Q: What are the two sequences?

A: The target is an OB-fold protein from Pseudomonadota: MSGDTLLPFAEGIFTGDGTITELVGSLCTACGAQHFPARTHCPDDMTETETVNLGGSGTLYSATVIRTKPPFGLPAPYAVGYVDLDAHPLRIFMLLDPAHTEDFRIGMPLDLRSGALGVGLGGEPCIRPYFTPALKD

The starting binder is a nanobody, numbered sequentially along its chain: QVQLAESGGGLVQPGGSLRLSCSASGGDFIIQDAGWYRQAPGKQRELVASILSAFGTRTNYADSVKGRFTISRDNVEKRVYLEMNNLKPEDTAVYYCNAVALFLQYWGQGTQVTVSS

Backbone model:
Amino acid sequence: MSGDTLLPFAEGIFTGDGTITELVGSLCTACGAQHFPARTHCPDDMTETETVNLGGSGTLYSATVIRTKPPFGLPAPYAVGYVDLDAHPLRIFMLLDPAHTEDFRIGMPLDLRSGALGVGLGGEPCIRPYFTPALKD
Amino acid sequence: QVQLAESGGGLVQPGGSLRLSCSASGGDFIIQDAGWYRQAPGKQRELVASILSAFGTRTNYADSVKGRFTISRDNVEKRVYLEMNNLKPEDTAVYYCNAVALFLQYWGQGTQVTVSS
């Protein structure tokens, strides 16, 4: 990438530019359900939703290592998992920090980060969000 | 690239059954949320059924299909299914698979289901 700043891999997924990163989800105004990634209509009842910041901290519920054929130029292996968000009653599926792929444990506190990782839909270098082990652990 | 492809549509008599299948390709990844939507000519796309969370079993159905349609998934094969029983003419539509993977929603191209009286 020539220039000073990589762009997010997609619009509407997370906020911030690497220093403070928070996820963007949706809130159903009828039933109160939250979802990540954001849905324009609630998948439970089809009510139009509003966006909501979901924060950037959570607790690891489960992790899986995928060892071959990573999409979007992600490393092999790469880790994904379910994370229980600290500030919202929502369990989300997320990319986990490639620097710690084999180190994740259930119940581990996590902080959201963003940084250069993989490629976007057009093959360009981009910024992606991921959960990493919390620094004070 | 992640892509979805539907199959299993066709022409069926009222009271008949069909099983739709949705296959995901484009690498090794986990589908988290999935659903089936349908659109009849001149109408808006509507939710038919959803299955949320890769480990959960939370399913939702449109009232018009409850008791007749069943959504299920196979995480190993990255497939999503819609079993449609006791089909009615009002079920005639193009059926679309929807899935969430790696932060993005994906849609298939659709498969036609026609229920003729």

Q: Where does it sit?

A: Across several target strands and loops. CDR1 lies near the target's Thr64 to Pro71, CDR2 and the framework meet Pro43, Asp44 and Met46, and CDR3 reaches Arg39 and a hydrophobic surface including Phe9, Phe36 and Leu95. All structures and outcomes here are predictions from a structural model, and none has been verified by measurement.

Q: What does F29D+D33E+A54G+F55L do in CDR1 and CDR2?

A: Predicted affinity decreases. The binder's Glu33 gains a salt bridge to the target's Arg39, but Asp29 loses the packing Phe29 had against Pro71, and neighboring Asp28 lets go of Thr68. A loosened CDR1 may outweigh the gain, though no mutation is isolated.

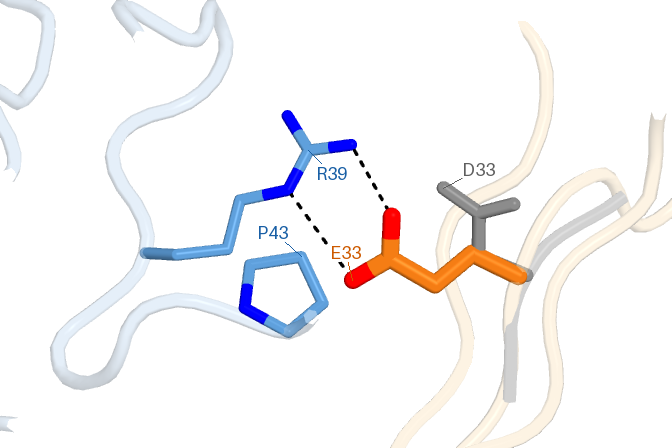
D33E near Arg39 and Pro43, with the old binder laid onto the new pose, the old side chain gray, the new one orange and target residues blue. Here and below, any dashes link polar atoms that lie close in one sampled model; the text follows the consensus of the predictions, so the two can differ.

Q: And Q105N, in CDR3?

A: It is predicted to boost binding, and becomes the running best. Gln105 hydrogen-bonded to the target's Arg39, whereas the shorter Asn105 bonds to the backbone of Ala38. The pose shifts, bringing framework Tyr37 and Leu47 against the target's His41 while Asp28 leaves Thr68. The shorter amide may allow a better overall seating.

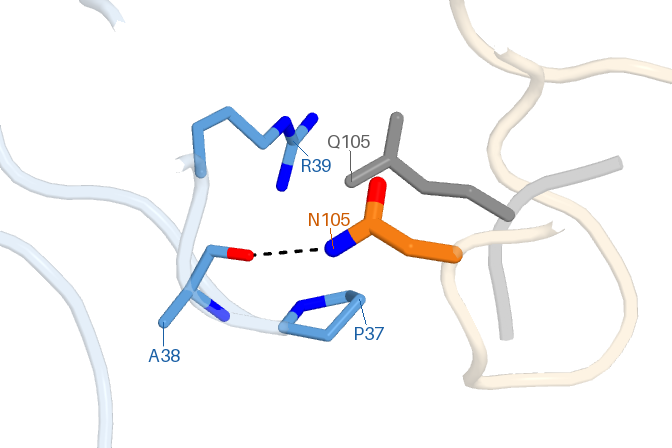
Q105N beside the target's Pro37, Ala38 and Arg39.

Q: What about R58M in CDR2, with V100E+L104A+N105E in CDR3?

A: This variant is computed to be strongly unfavorable, and has no reliable pose. Previously, Val100 rested on the target's Pro37 and Arg39, and Asn105 bonded to Ala38. Placing two carboxylates there could be costly, but the cause is uncertain.

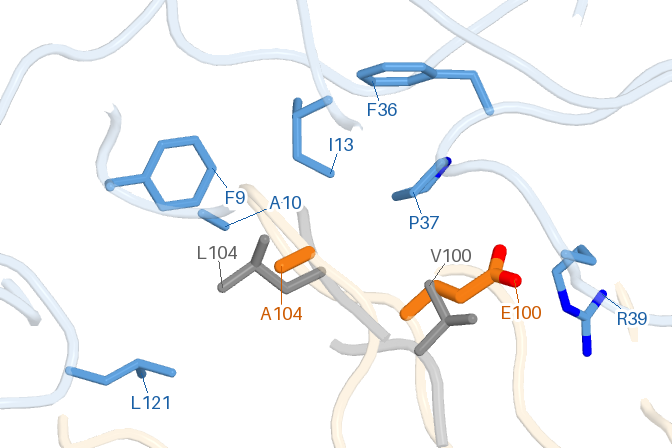
L104A and V100E with target residues including Phe9, Pro37, Arg39 and Leu121.

Q: How does F103E fare in CDR3?

A: Predicted affinity is essentially unchanged, so Phe103 stays. Its ring lies against the target's Val80, Phe93, Met94 and Leu95. Glutamate instead touches Phe36 and Met94 and hydrogen-bonds to the Leu95 backbone, which may compensate for losing the ring.

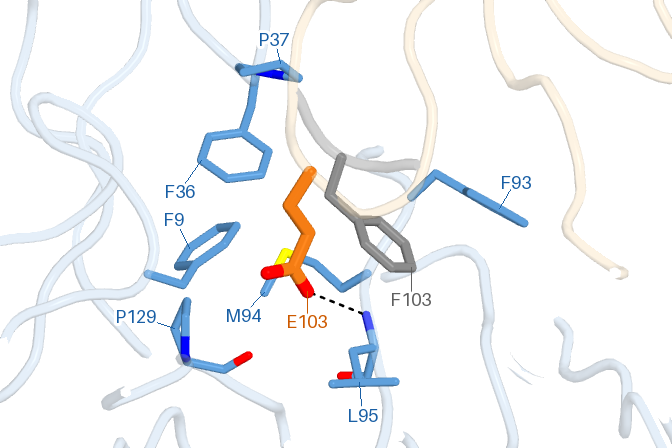
F103E among target residues including Phe36, Phe93, Met94 and Leu95.

Q: What does L104A do alone?

A: It is computed to be favorable, and joins Q105N in the running best. Leu104 touched the target's Phe9, Ala10, Ile13 and Leu121. Alanine keeps only Leu121, while the binder's Phe103 now reaches Phe9. Trimming the side chain may let CDR3 settle differently, although the contacts don't fully explain the gain.

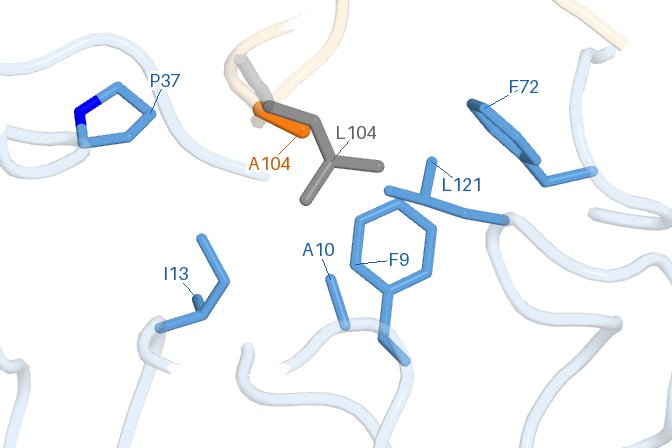
L104A near the target's Phe9, Ala10, Ile13 and Leu121.

Q: And S50W, at the edge of CDR2?

A: The mutation is predicted to diminish binding. Ser50 both touches the target's Pro43 and hydrogen-bonds to its backbone, and tryptophan retains only the touch. Nearby framework contacts rearrange, suggesting that a small hydroxyl fits this spot better than a bulky ring.

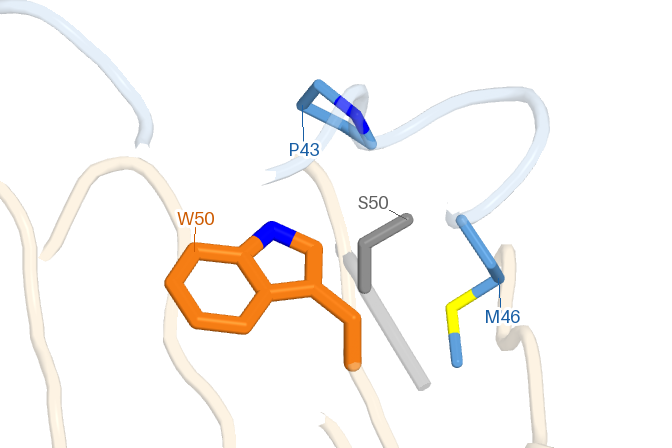
S50W beside the target's Pro43 and Met46.

Q: What happens with F103E now that Ala104 is present?

A: Again, predicted affinity holds about level, and the running best stands. Glu103 bonds to the target's Leu95 backbone and this time forms a salt bridge with Arg128. These polar partners appear to balance the lost aromatic packing on Phe9, Val80 and Phe93.

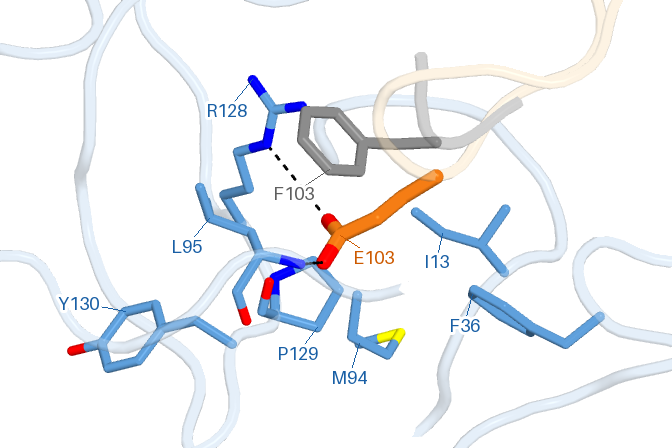
F103E with target residues including Phe36, Met94, Leu95 and Arg128.

Q: What about Q32N+D33E+L52S+A104F, across all three CDRs?

A: The combination is computed to be unfavorable. Asn32 reaches the target's Phe93, Glu33 preserves the salt bridge Asp33 now makes with Arg39, and Ser52 loses leucine's contact with Pro43. Phe104 covers Phe9, Ala10, Ile13 and Leu121, but the binder's Phe103 withdraws from Val80 and Phe93. The adjacent rings may compete, though the other mutations could also be responsible.

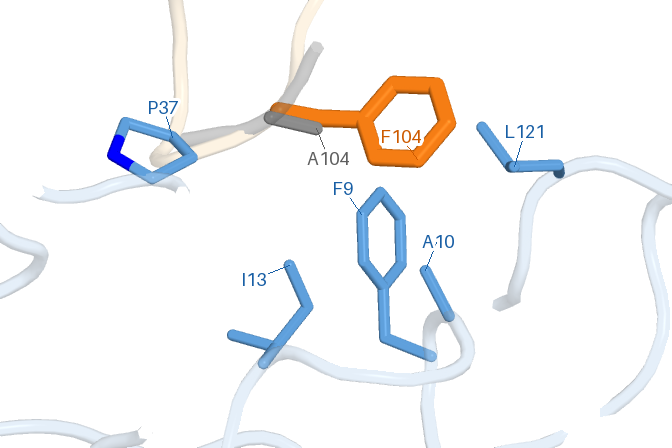
A104F near the target's Phe9, Ala10, Ile13 and Leu121.

Q: Does Y106F matter, at the end of CDR3?

A: It is computed to be roughly neutral and isn't kept. Tyr106 leans on the target's Leu121, and phenylalanine does likewise while adding Phe72. The hydroxyl seems dispensable against these nonpolar neighbors.

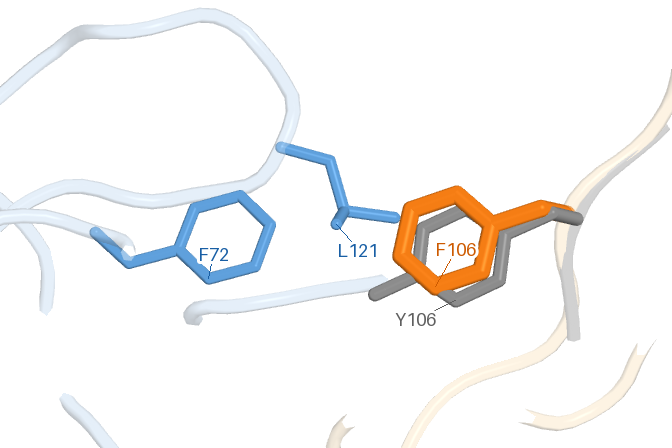
Y106F with the target's Phe72 and Leu121.

Q: And R58K, in CDR2?

A: Predicted affinity hardly moves, so arginine remains. Both side chains form a salt bridge with the target's Asp44, which suggests that either positive group serves.

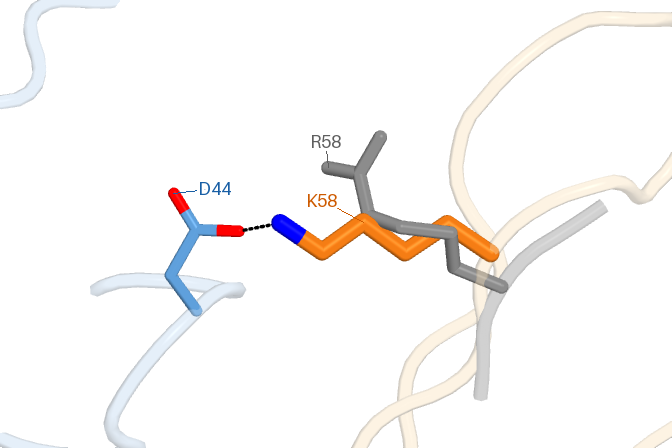
R58K facing the target's Asp44.

Q: How does D33G+S50Q+L102I+F103Y fare?

A: Predicted affinity decreases sharply, and the variant's position on the target is uncertain. It removes the Asp33 carboxylate that paired with Arg39 and the Ser50 hydroxyl beside Pro43. It also reshapes the CDR3 residues that met the target's Pro71, Phe72 and Leu95. Any of these changes could contribute.

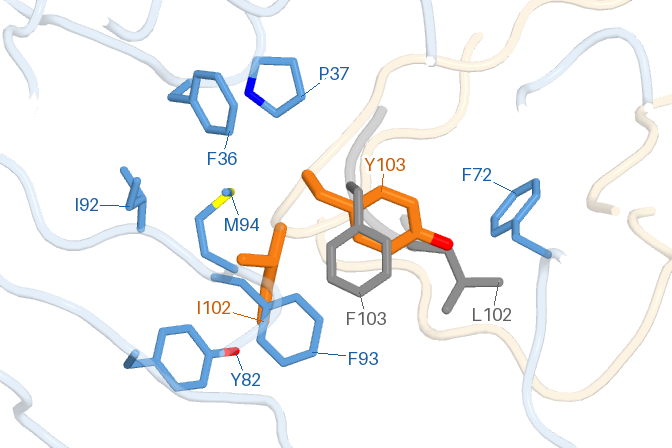
F103Y and L102I laid onto the earlier design's pose, near the target's Phe36, Phe72, Phe93 and Met94.

Q: What about L52Y+R58G in CDR2, with L102F+F103W in CDR3?

A: Together they are predicted to diminish binding greatly. Tyr52 still meets the target's Pro43, but Gly58 cannot pair with Asp44. Phe102 loses leucine's hold on Pro71 and Phe72, and Trp103 keeps Val80, Met94 and Leu95 without Phe9 or Phe93. The larger rings may fit poorly, though their effect can't be separated from the rest.

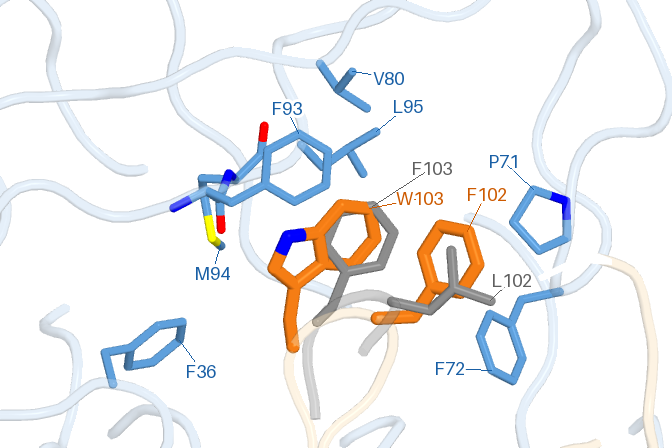
F103W and L102F with target residues including Pro71, Phe72, Val80 and Leu95.

Q: And I30L+L52T+F103E+Y106F?

A: Predicted affinity increases, making this the running best. In CDR1, Ile30 had no stable contact in the preceding design, whereas Leu30 nestles against the target's Thr64, Ile66 and Phe93. Thr52 preserves the Pro43 contact, Glu103 engages the Leu95 backbone and Arg128, and Phe106 adds Phe72. Asp28 regains Thr68, while Arg58 loses its salt bridge. F103E and Y106F were each about neutral alone, so the gain may come from the other two mutations or from the combination.

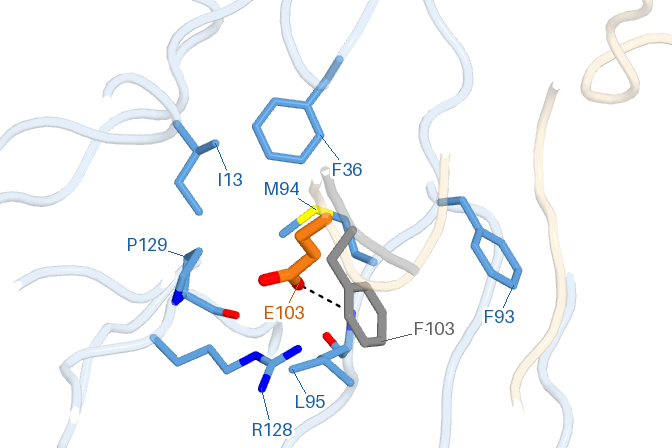
F103E among target residues including Phe36, Leu95, Arg128 and Pro129.

Q: What does A104M do?

A: Little change in binding is predicted, and alanine stays. Methionine packs against the target's Phe9, Ala10 and Leu121, which alanine now only grazes. However, Glu103 loses its salt bridge to Arg128, and Leu102 its backbone hydrogen bond to that residue. The extra packing seems to be offset next door.

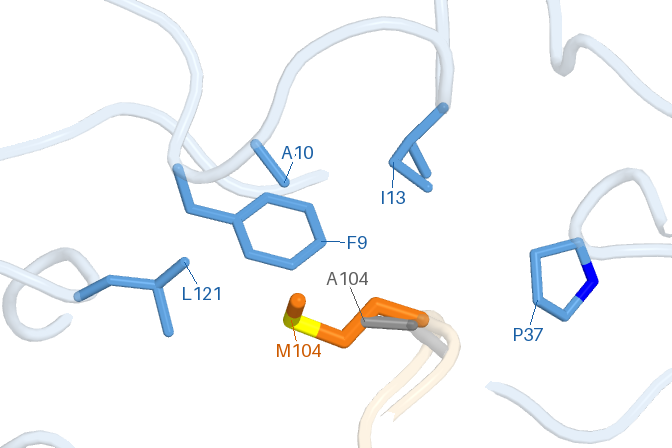
A104M near the target's Phe9, Ala10 and Leu121.

Q: What about D28T+Q32V in CDR1, with E103F+N105W in CDR3?

A: That set is computed to be highly unfavorable. Asp28 hydrogen-bonded to the target's Thr68 and, through its backbone, to Lys69 and Tyr78, whereas threonine merely brushes Thr68 and Tyr78. Val32 keeps Phe93 but drops Tyr82, and the binder's Phe29 leaves Pro71. Phe103 exchanges glutamate's polar bonds for ring packing, and Trp105 keeps the Ala38 bond while adding Pro37 and Arg39. A weakened CDR1 is a plausible cause, but isn't isolated.

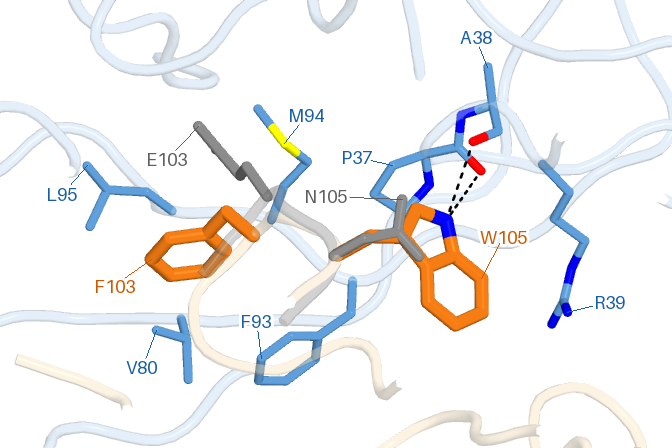
E103F and N105W with target residues including Pro37, Ala38, Arg39 and Leu95.

Q: And S50R?

A: It is predicted to diminish binding severely. Like tryptophan, arginine touches the target's Pro43 but loses serine's hydrogen bond to its backbone. Some distant CDR1 contacts disappear too, suggesting that a long side chain here disturbs the whole fit.

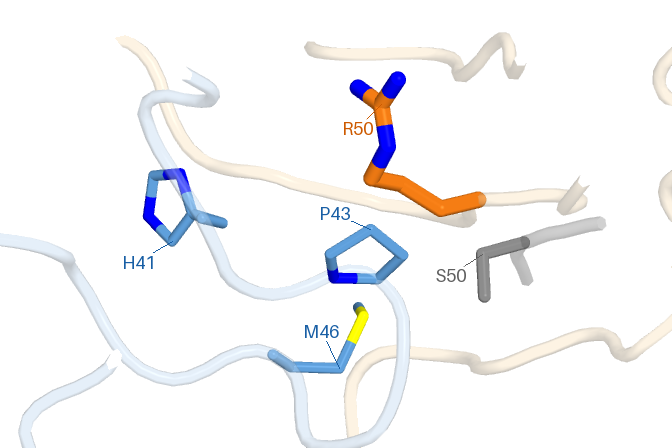
S50R near the target's His41, Pro43 and Met46.

Q: Which design comes out best overall?

A: The one carrying I30L+L52T+F103E+L104A+Q105N+Y106F. Its predicted binding is far better than the starting binder's, and its interface is modelled with confidence.

Its sequence is: QVQLAESGGGLVQPGGSLRLSCSASGGDFLIQDAGWYRQAPGKQRELVASITSAFGTRTNYADSVKGRFTISRDNVEKRVYLEMNNLKPEDTAVYYCNAVALEANFWGQGTQVTVSS

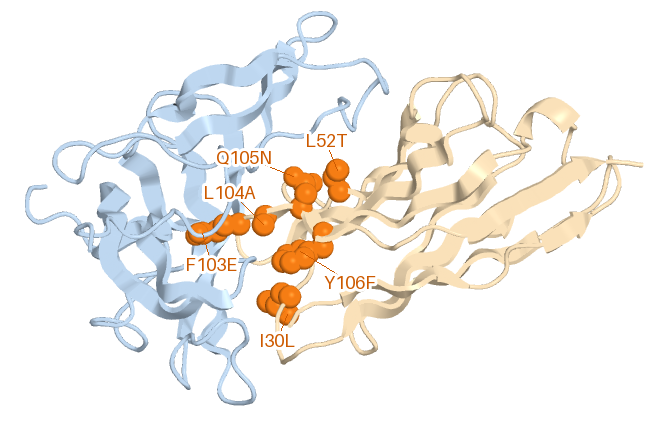
The whole final complex, with the target pale blue, the binder pale orange and side chains that differ from the start as orange spheres.

Q: What does this target want from a binder?

A: In CDR3, the predictions favor a short amide at 105 for the target's Ala38 backbone, and alanine at 104, where added bulk brings no advantage. Position 103 accepts either an aromatic ring or a glutamate that reaches the Leu95 backbone and Arg128. The best design also places Val100 on Pro37 and Arg39, Leu102 on Pro71 and Phe72, and a ring at 106 on Leu121.

In CDR2, they favor a small hydrogen-bond donor at 50 for the Pro43 backbone, with threonine or leucine at 52 alongside. In CDR1, the evidence comes from combined mutations, but points to Asp28 for Thr68, Phe29 for Pro71, leucine at 30 for Thr64, Ile66 and Phe93, and an acid at 33 for Arg39.

The clearest thing to avoid is a large side chain at 50. Less certainly, the predictions also discourage stripping CDR1's contacts, adding acids at 100 and 105 together, and enlarging both 102 and 103.